Reading a nanobody interface with a CheW-like protein

The target is a CheW-like domain-containing protein from Campylobacterales, possibly just one domain of it: MSIIESNQLLTFKLGNETYGIQISKVREILTYPTVTPIPDASRWVKGVINLRGEVAPVIDLRVRFNINNDPVYTNRTIIIAVKTQDARMIGLVVDEVSDMENAELDRLYPAPDMGTSIAPEYLKGLFKKEDKMIVILDIDRILDKEEMQKLSRQSPETTHVLSASA

The starting binder is a nanobody: QVQLVESGGGLVQAGGSLRLSCAASRSITHLFSMGWYRQAPGKQRELVADIRIAGYPYYADSVKGRFTIARDNAKNTAYLQMNSLKPEDTAVYYCNARDISRGTEYLWGQGTQVTVSS

A model of the two together, with the target as the first chain:
Amino acid sequence: MSIIESNQLLTFKLGNETYGIQISKVREILTYPTVTPIPDASRWVKGVINLRGEVAPVIDLRVRFNINNDPVYTNRTIIIAVKTQDARMIGLVVDEVSDMENAELDRLYPAPDMGTSIAPEYLKGLFKKEDKMIVILDIDRILDKEEMQKLSRQSPETTHVLSASA
Amino acid sequence: QVQLVESGGGLVQAGGSLRLSCAASRSITHLFSMGWYRQAPGKQRELVADIRIAGYPYYADSVKGRFTIARDNAKNTAYLQMNSLKPEDTAVYYCNARDISRGTEYLWGQGTQVTVSS
């Protein structure tokens, strides 16, 4: 196994910035119409998805980080399903998926204190290649303890009851 | 444009084995997933197995334990090892892939016939 495969990033857009997630964390890429809404959820919690029997909350990163507080949802809207290190599945709504990049170690830089839309505590760093800058998200830090607790209280059990009404 | 080329189909007796291969026509690393669907006459195409670029093989219940999927990302090639074949495995097997650079679009091969005789 080459080091390039362990350093691969899935790239995507949030607003005008390009972001990346380690491909090893990515379980699926879906379209938005597969989402089942949750009543009374936070604005950035859009519902749940069912991935081969595993139910996961879907959050909109654009709303979560105040990048776009009123996005439009269509059948072309993309969800990236990720698995955190604590084995939780989370769906992430993004503006668009771009491509994969091989993140070479000598082109990785620490996350800056300023200059990105998302605060550095949610980032692993930056990858710079030519004129391209990719902001690397830390999917294990995107939600803090309080936010994770809120998702647990709005758990799939609550969503399952509401989804079964159809 | 990427083309998928299947090989390895054929006629085999029940209890036998076959190994299917699927190669992408260009050596790109942008295939998020590769896998196999099958379609028997008069039936709907069904997922058999797939595997993501980072691993995570998935199997339909009907083949779990008998079939093994693997991929070689450097060659953009997927393999389906089919053991303990049964007559009900008889179908046209289609390679399938998803190209990340084209969103969630599916790519399909031409299919290869697998026939399992009793």
């Amino acid at each position: 196994m080459s080091i390039i495969e362990s350093n691969q990033l899935l790239t995507f857009k949030l607003g005008n910035e390009t972001y990346g997630i380690q491909i090893s964390k990515v379980r699926e890429i879906l379209t938005y119409p597969t989402v089942t809404p949750i009543p009374d959820a936070s604005r950035w919690v859009k519902g749940v998805i069912n991935l081969r029997g595993e139910v996961a909350p879907v959050i909109d990163l654009r709303v979560r980080f105040n990048i776009n507080n009123d996005p439009v949802y269509t059948n072309r809207t993309i969800i990236i399903a990720v698995k955190t290190q604590d084995a939780r599945m989370i769906g992430l709504v993004v503006d668009e998926v771009s491509d994969m990049e091989n993140a070479e170690l000598d082109r990785l830089y620490p996350a800056p204190d300023m200059g990105t839309s998302i605060a550095p505590e949610y980032l692993k760093g930056l990858f710079k290649k030519e004129d391209k800058m990719i902001v690397i998200l830390d999917i294990d830090r995107i939600l803090d303890k309080e936010e994770m607790q809120k998702l647990s209280r709005q758990s799939p059990e609550t969503t399952h009851v509401l989804s079964a009404s159809a | 444009q990427v083309q998928l080329v299947e090989s390895g189909g054929g006629l085999v007796q029940a209890g036998g084995s076959l190994r299917l291969s699927c190669a992408a026509s260009r050596s790109i690393t942008h295939l998020f997933s590769m896998g196999w669907y099958r379609q028997a006459p008069g039936k709907q195409r069904e997922l058999v197995a797939d595997i993501r670029i980072a691993g995570y093989p998935y199997y339909a219940d009907s083949v779990k334990g008998r079939f093994t999927i693997a991929r070689d990302n450097a060659k953009n090639t997927a393999y389906l090892q089919m053991n303990s074949l049964k007559p009900e495995d008889t179908a046209v097997y289609y390679c399938n892939a998803r190209d990340i650079s084209r969103g969630t679009e599916y790519l399909w091969g031409q299919g290869t016939q697998v026939t399992v005789s009793s």

The site includes the target's helical I23 and S24, loop residues V26 and R52, and strand segments R27 to I29 and V97 to M100. Numbering is sequential along each chain, not by an antibody scheme. Every structure and binding outcome here is computed, not measured. Each variant is made from, and compared with, the working design, meaning the best so far.

The binder's Y56, in CDR2, lies against target R27 and hydrogen-bonds to the backbone of target S24. Does Y56D weaken predicted binding? Yes, it is weaker, and no reliable pose emerges. Aspartate might seem a good partner for arginine, but it probably cannot replace the ring's broad surface.

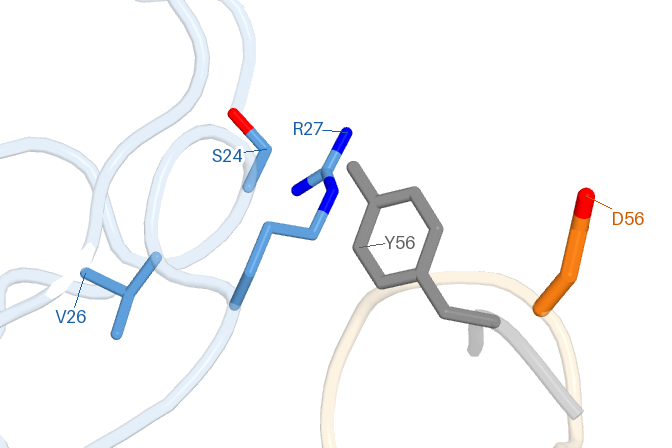
Y56D near target S24, V26 and R27, with the old side chain gray, the new one orange and target residues blue. Dashes in these pictures mark polar contacts in a single prediction; the description keeps to bonds found in a majority of the models.

The binder's R52, in CDR2, forms a salt bridge with target E28 and hydrogen-bonds to target R27's backbone, while sitting near the target's own positive R52. Before ordering R52Y, should we expect it to hurt? Yes, predicted binding suffers badly, leaving the pose uncertain. A rigid, bulky ring may not fit here.

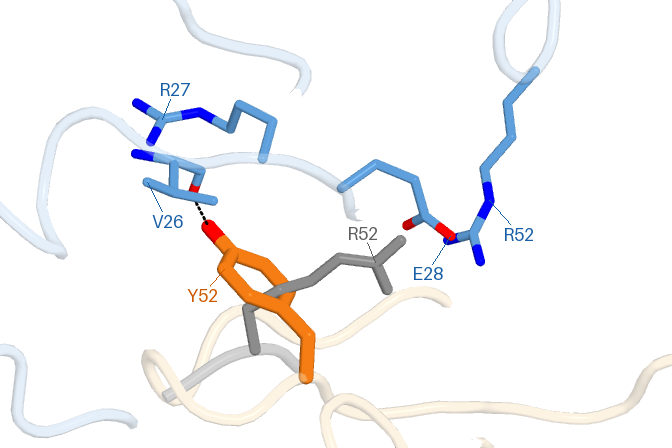
R52Y beside target V26, R27, E28 and R52.

Y56Q puts a neutral amide in place of the tyrosine touching target S24 and R27. Would it mature predicted affinity? No, it erodes it sharply, and the complex cannot be modelled with confidence. Together with Y56D, this suggests that polarity is no substitute for the ring.

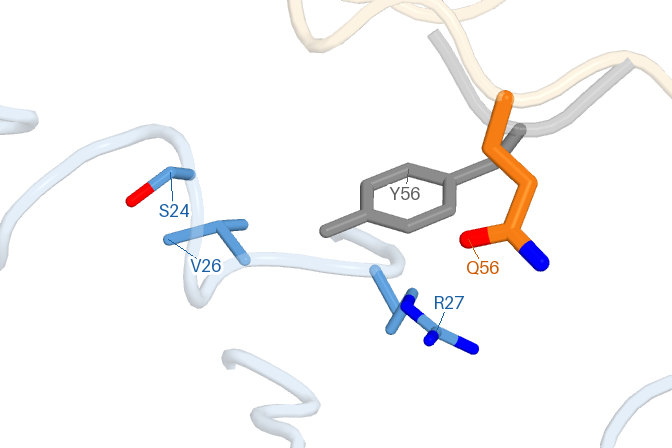
Y56Q laid onto the earlier design's pose, with target S24, V26 and R27.

The binder's Y58, also in CDR2, rests against target R52. Is Y58H a poorer binder in the prediction? Yes, far poorer, with no dependable placement. Histidine's smaller, less electron-rich ring is probably an inferior partner for arginine.

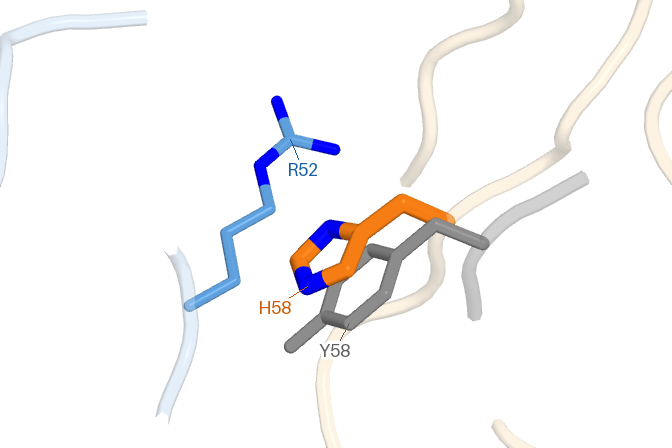
Y58H next to target R52.

In CDR1, the binder's H30 touches target D99 and M100 and hydrogen-bonds to D99. If we make H30R, do we lose predicted affinity? No, it is about the same, so H30 stays. Arginine touches both residues and forms a salt bridge with D99, apparently an even trade.

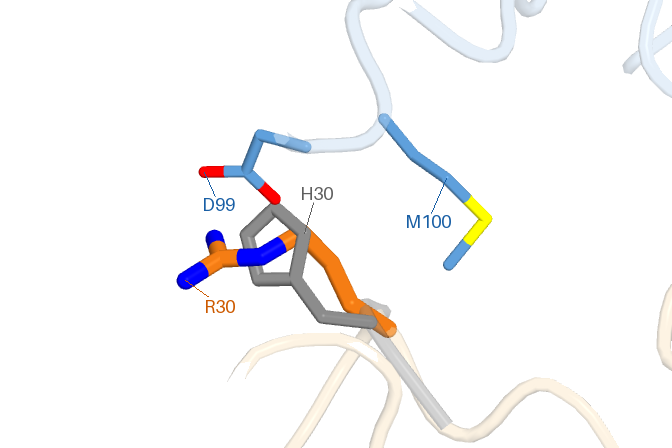
H30R with target D99 and M100.

The binder's S101, in CDR3, only grazes target S98 and D99. Might S101R make a weaker binder? It is predicted to be stronger, in fact, and joins the working design. Arginine reaches target D99, although binder F32 loses contact with target I23. Extra reach toward an acidic residue plausibly explains the gain.

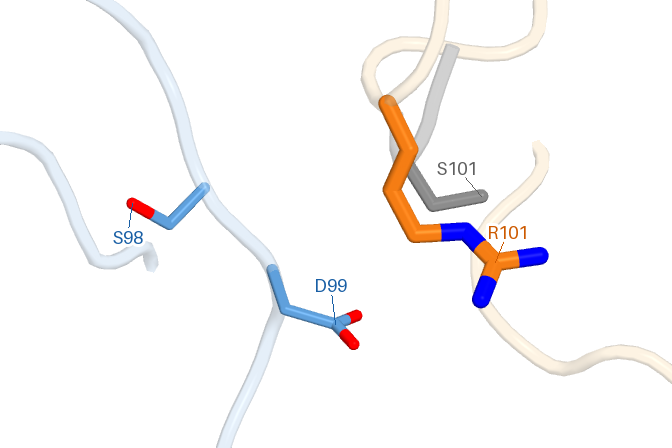
S101R with target S98 and D99.

The binder's T104, in CDR3, now just brushes target I29 and T31. Is T104L expected to hurt binding? No, it is essentially neutral, and T104 stays. Leucine settles against target I29, but binder I100 trades that residue for target D99, so packing may simply be redistributed.

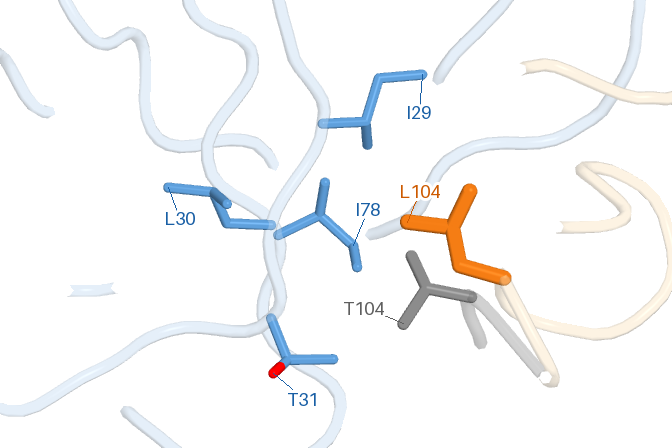
T104L among target I29, L30, T31 and I78.

The binder's F32, in CDR1, lies across target V26, E28 and I29. Would F32D count as affinity-maturing? No, predicted affinity collapses and no convincing pose is found. The substitution likely strips away hydrophobic contact while putting a negative charge beside target E28.

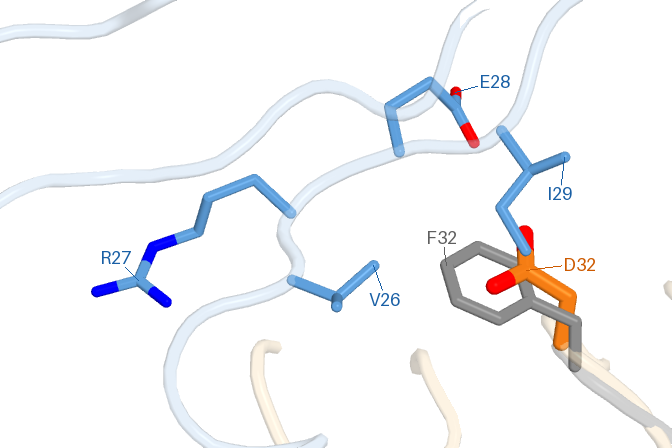
F32D laid onto the earlier design's pose, with target V26, R27, E28 and I29.

R52T shortens the binder arginine that bonds to target E28 and R27's backbone and lies near target R52. Is this variant a poorer binder? No, it is predicted to be better and becomes the working design. Threonine nestles against target R27, binder F32 gains target I23 and R27, and binder I100 gains target D99. Binder Y56 loses its hydrogen bond and binder R98 its salt bridge to target E28. Tyrosine also removed the charge yet fared badly, so compactness probably matters beyond any relief of repulsion.

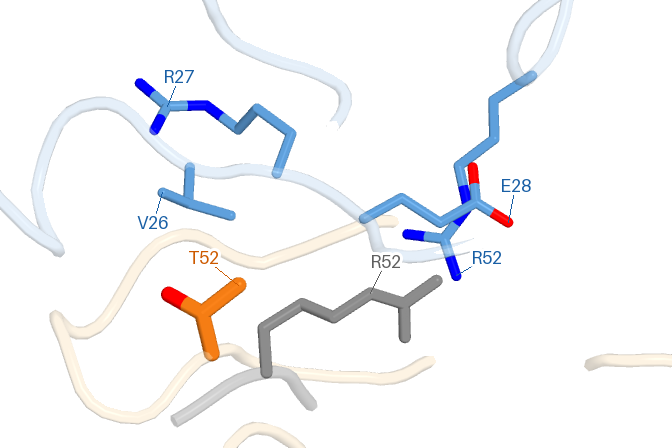
R52T beside target V26, R27, E28 and R52.

The binder's L31, in CDR1, scarcely meets target M100. If we make L31D, does predicted affinity fall? Yes, it falls. Aspartate is just as peripheral, and binder H30 even gains a hydrogen bond to target D99, so the contacts do not explain the loss.

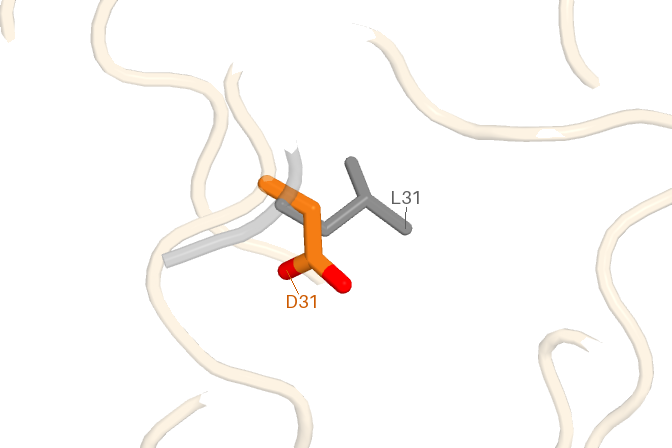
L31D, with no target residue close enough to draw.

Y58E puts an acid where the binder's tyrosine leans on target R52. Does it weaken modelled binding? Yes, it does. Glutamate makes a salt bridge with that arginine, and binder Y56 and R98 regain their lost bonds, though binder T52 leaves target R27. As with histidine, the result suggests that tyrosine's broad face is hard to replace.

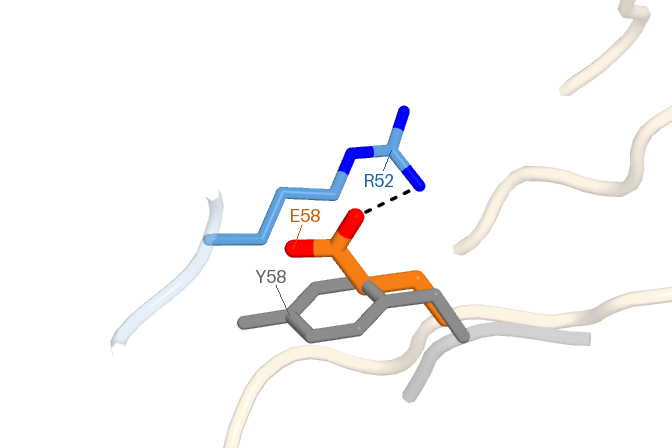
Y58E next to target R52.

The binder's F32 now spans target I23, V26, R27, E28 and I29. Should we expect F32Y to hurt? Yes, predicted binding suffers. Of those partners tyrosine keeps only I29, perhaps because its hydroxyl forces the ring out of a snug seat.

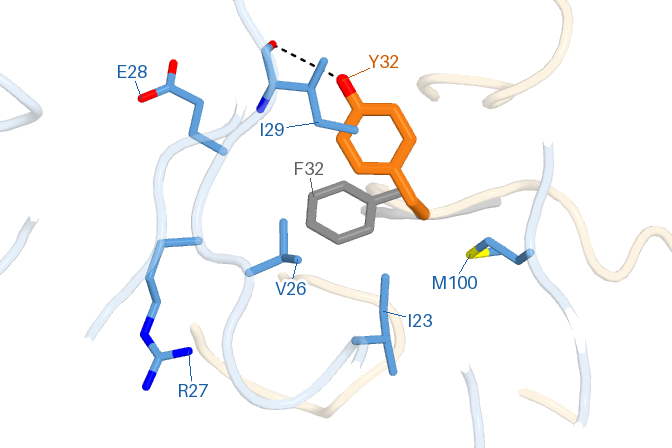
F32Y among target I23, V26, R27, E28, I29 and M100.

The binder's R101 now forms a salt bridge with target D99. Would R101H mature predicted affinity? Yes, and it is carried forward. Histidine hydrogen-bonds to target D99 and the backbone of target S98. It seems to offer more reach than serine and a better fit than arginine.

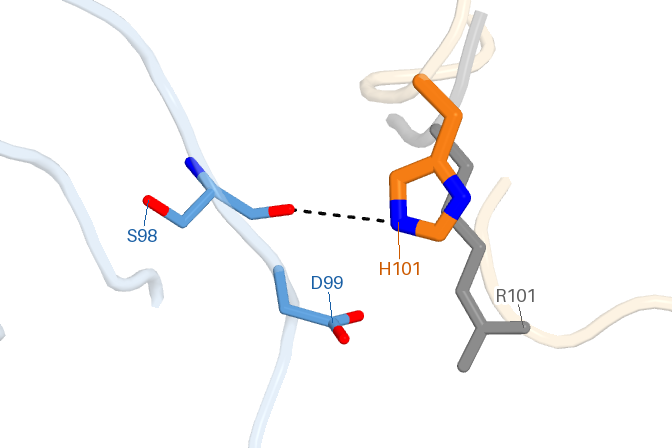
R101H with target S98 and D99.

L31I reshapes the binder leucine that skims target M100. Is this variant predicted to bind more poorly? No, it is equivalent, and L31 stays. Contact remains marginal. Given the result with aspartate, hydrophobic character here may support the loop itself.

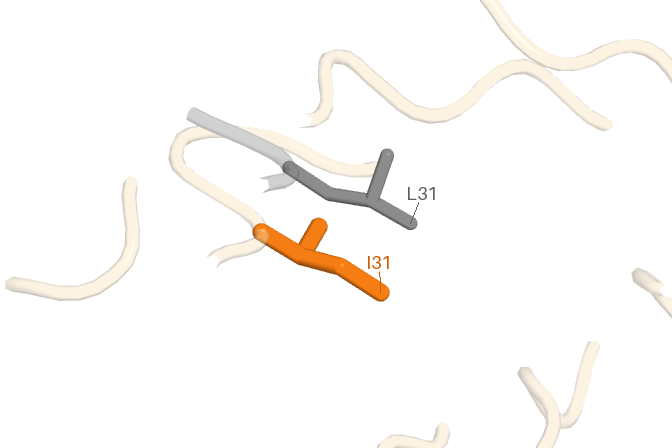
L31I, with no target residue near enough to show.

The binder's I100, in CDR3, presses against target V97, D99 and M100. If we make I100N, do we lose predicted affinity? Yes, a great deal. Asparagine only skirts target L10, I29 and V97 to D99. A polar amide probably suits this largely hydrophobic patch poorly.

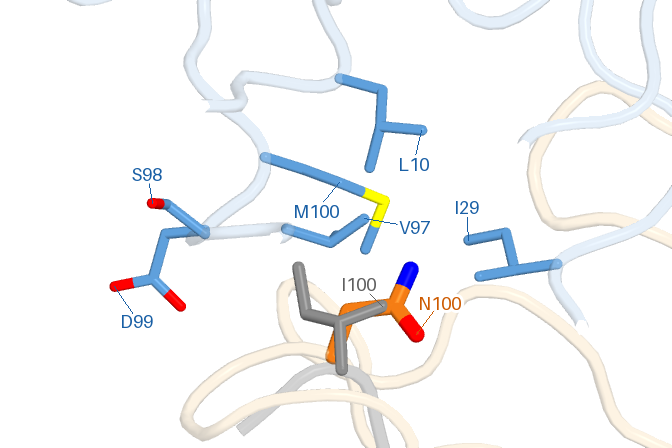
I100N among target L10, I29, V97, S98, D99 and M100.

With binder H101 in place, F32 still covers target I23 and V26 to I29. Does F32Y weaken predicted binding in this setting? Yes, greatly. Tyrosine hydrogen-bonds to target I29's backbone and touches target I29 and M100, but abandons its other partners, while binder T52 loses target R27. One hydrogen bond apparently cannot repay that lost packing.

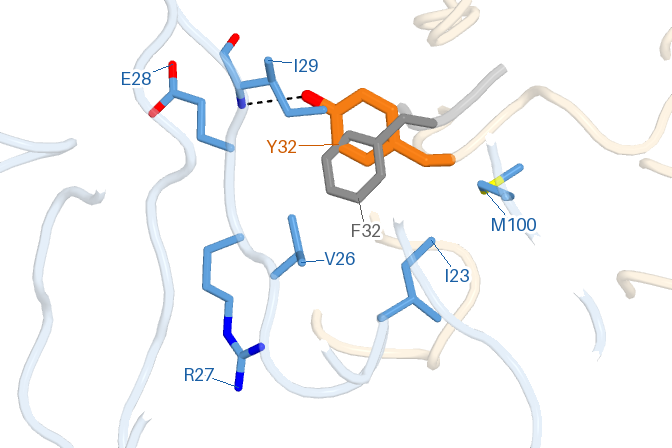
F32Y with target I23, V26, R27, E28, I29 and M100.

In CDR3, the binder's R98 hydrogen-bonds to target I29's backbone, while I100 contacts target V97, D99 and M100. Are R98Q and I100V together expected to hurt? No, they help in the prediction, and both are kept. Glutamine and valine preserve those contacts, while binder H101 gains packing against target D99 and binder T104 against target I29. Smaller side chains may let the loop sit closer, but neither substitution can be credited alone.

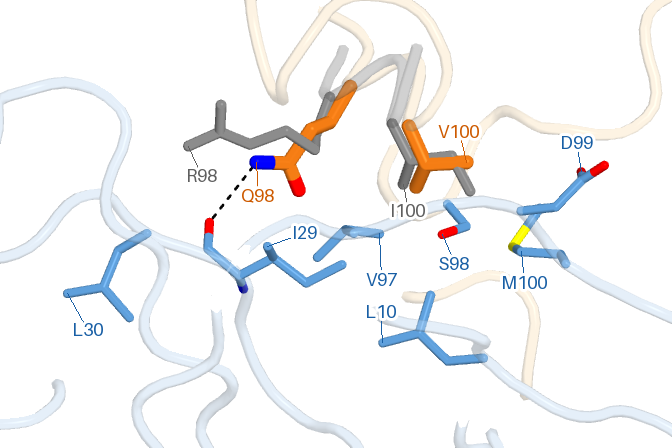
R98Q and I100V with target L10, I29, L30, V97, S98, D99 and M100.

The best design carries R52T, R98Q, I100V and S101H, the last reached by way of arginine. It has a confidently modelled interface and is predicted to bind far better than the starting nanobody: QVQLVESGGGLVQAGGSLRLSCAASRSITHLFSMGWYRQAPGKQRELVADITIAGYPYYADSVKGRFTIARDNAKNTAYLQMNSLKPEDTAVYYCNAQDVHRGTEYLWGQGTQVTVSS

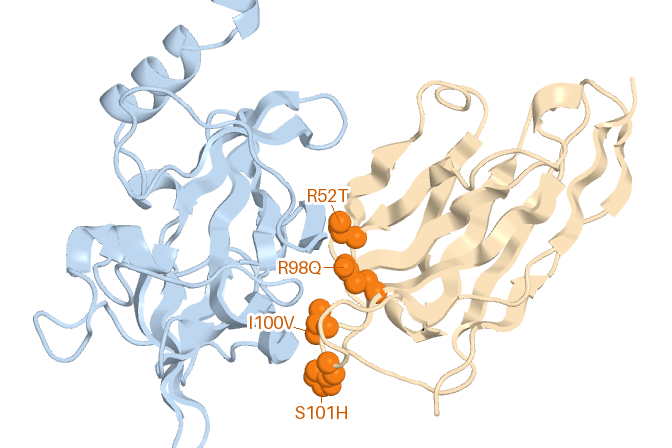
The final complex, with the target pale blue, the binder pale orange and the side chains that differ from the start as orange spheres.

The predictions favor a binder with phenylalanine at 32, spread over target I23, V26 to I29 and M100, and tyrosines at 56 and 58, against target R27 and R52 respectively. They favor compact threonine at binder position 52, a branched hydrophobic residue at 100 against target V97 and M100, and histidine at 101 bonding to target D99. Glutamine at 98, tested only alongside valine at 100, keeps the bond to target I29's backbone. Binder D50, paired with target R52, and I53 and A54, against target I23, also contribute contacts but are untested.

Binder positions 30, 31 and 104 tolerate the arginine, isoleucine and leucine tried there, respectively, without predicted gain. The predictions argue against a hydroxyl or charge at 32, an acid at 31, a bulky ring at 52, a polar amide at 100, and giving up either interface tyrosine, even for a salt bridge.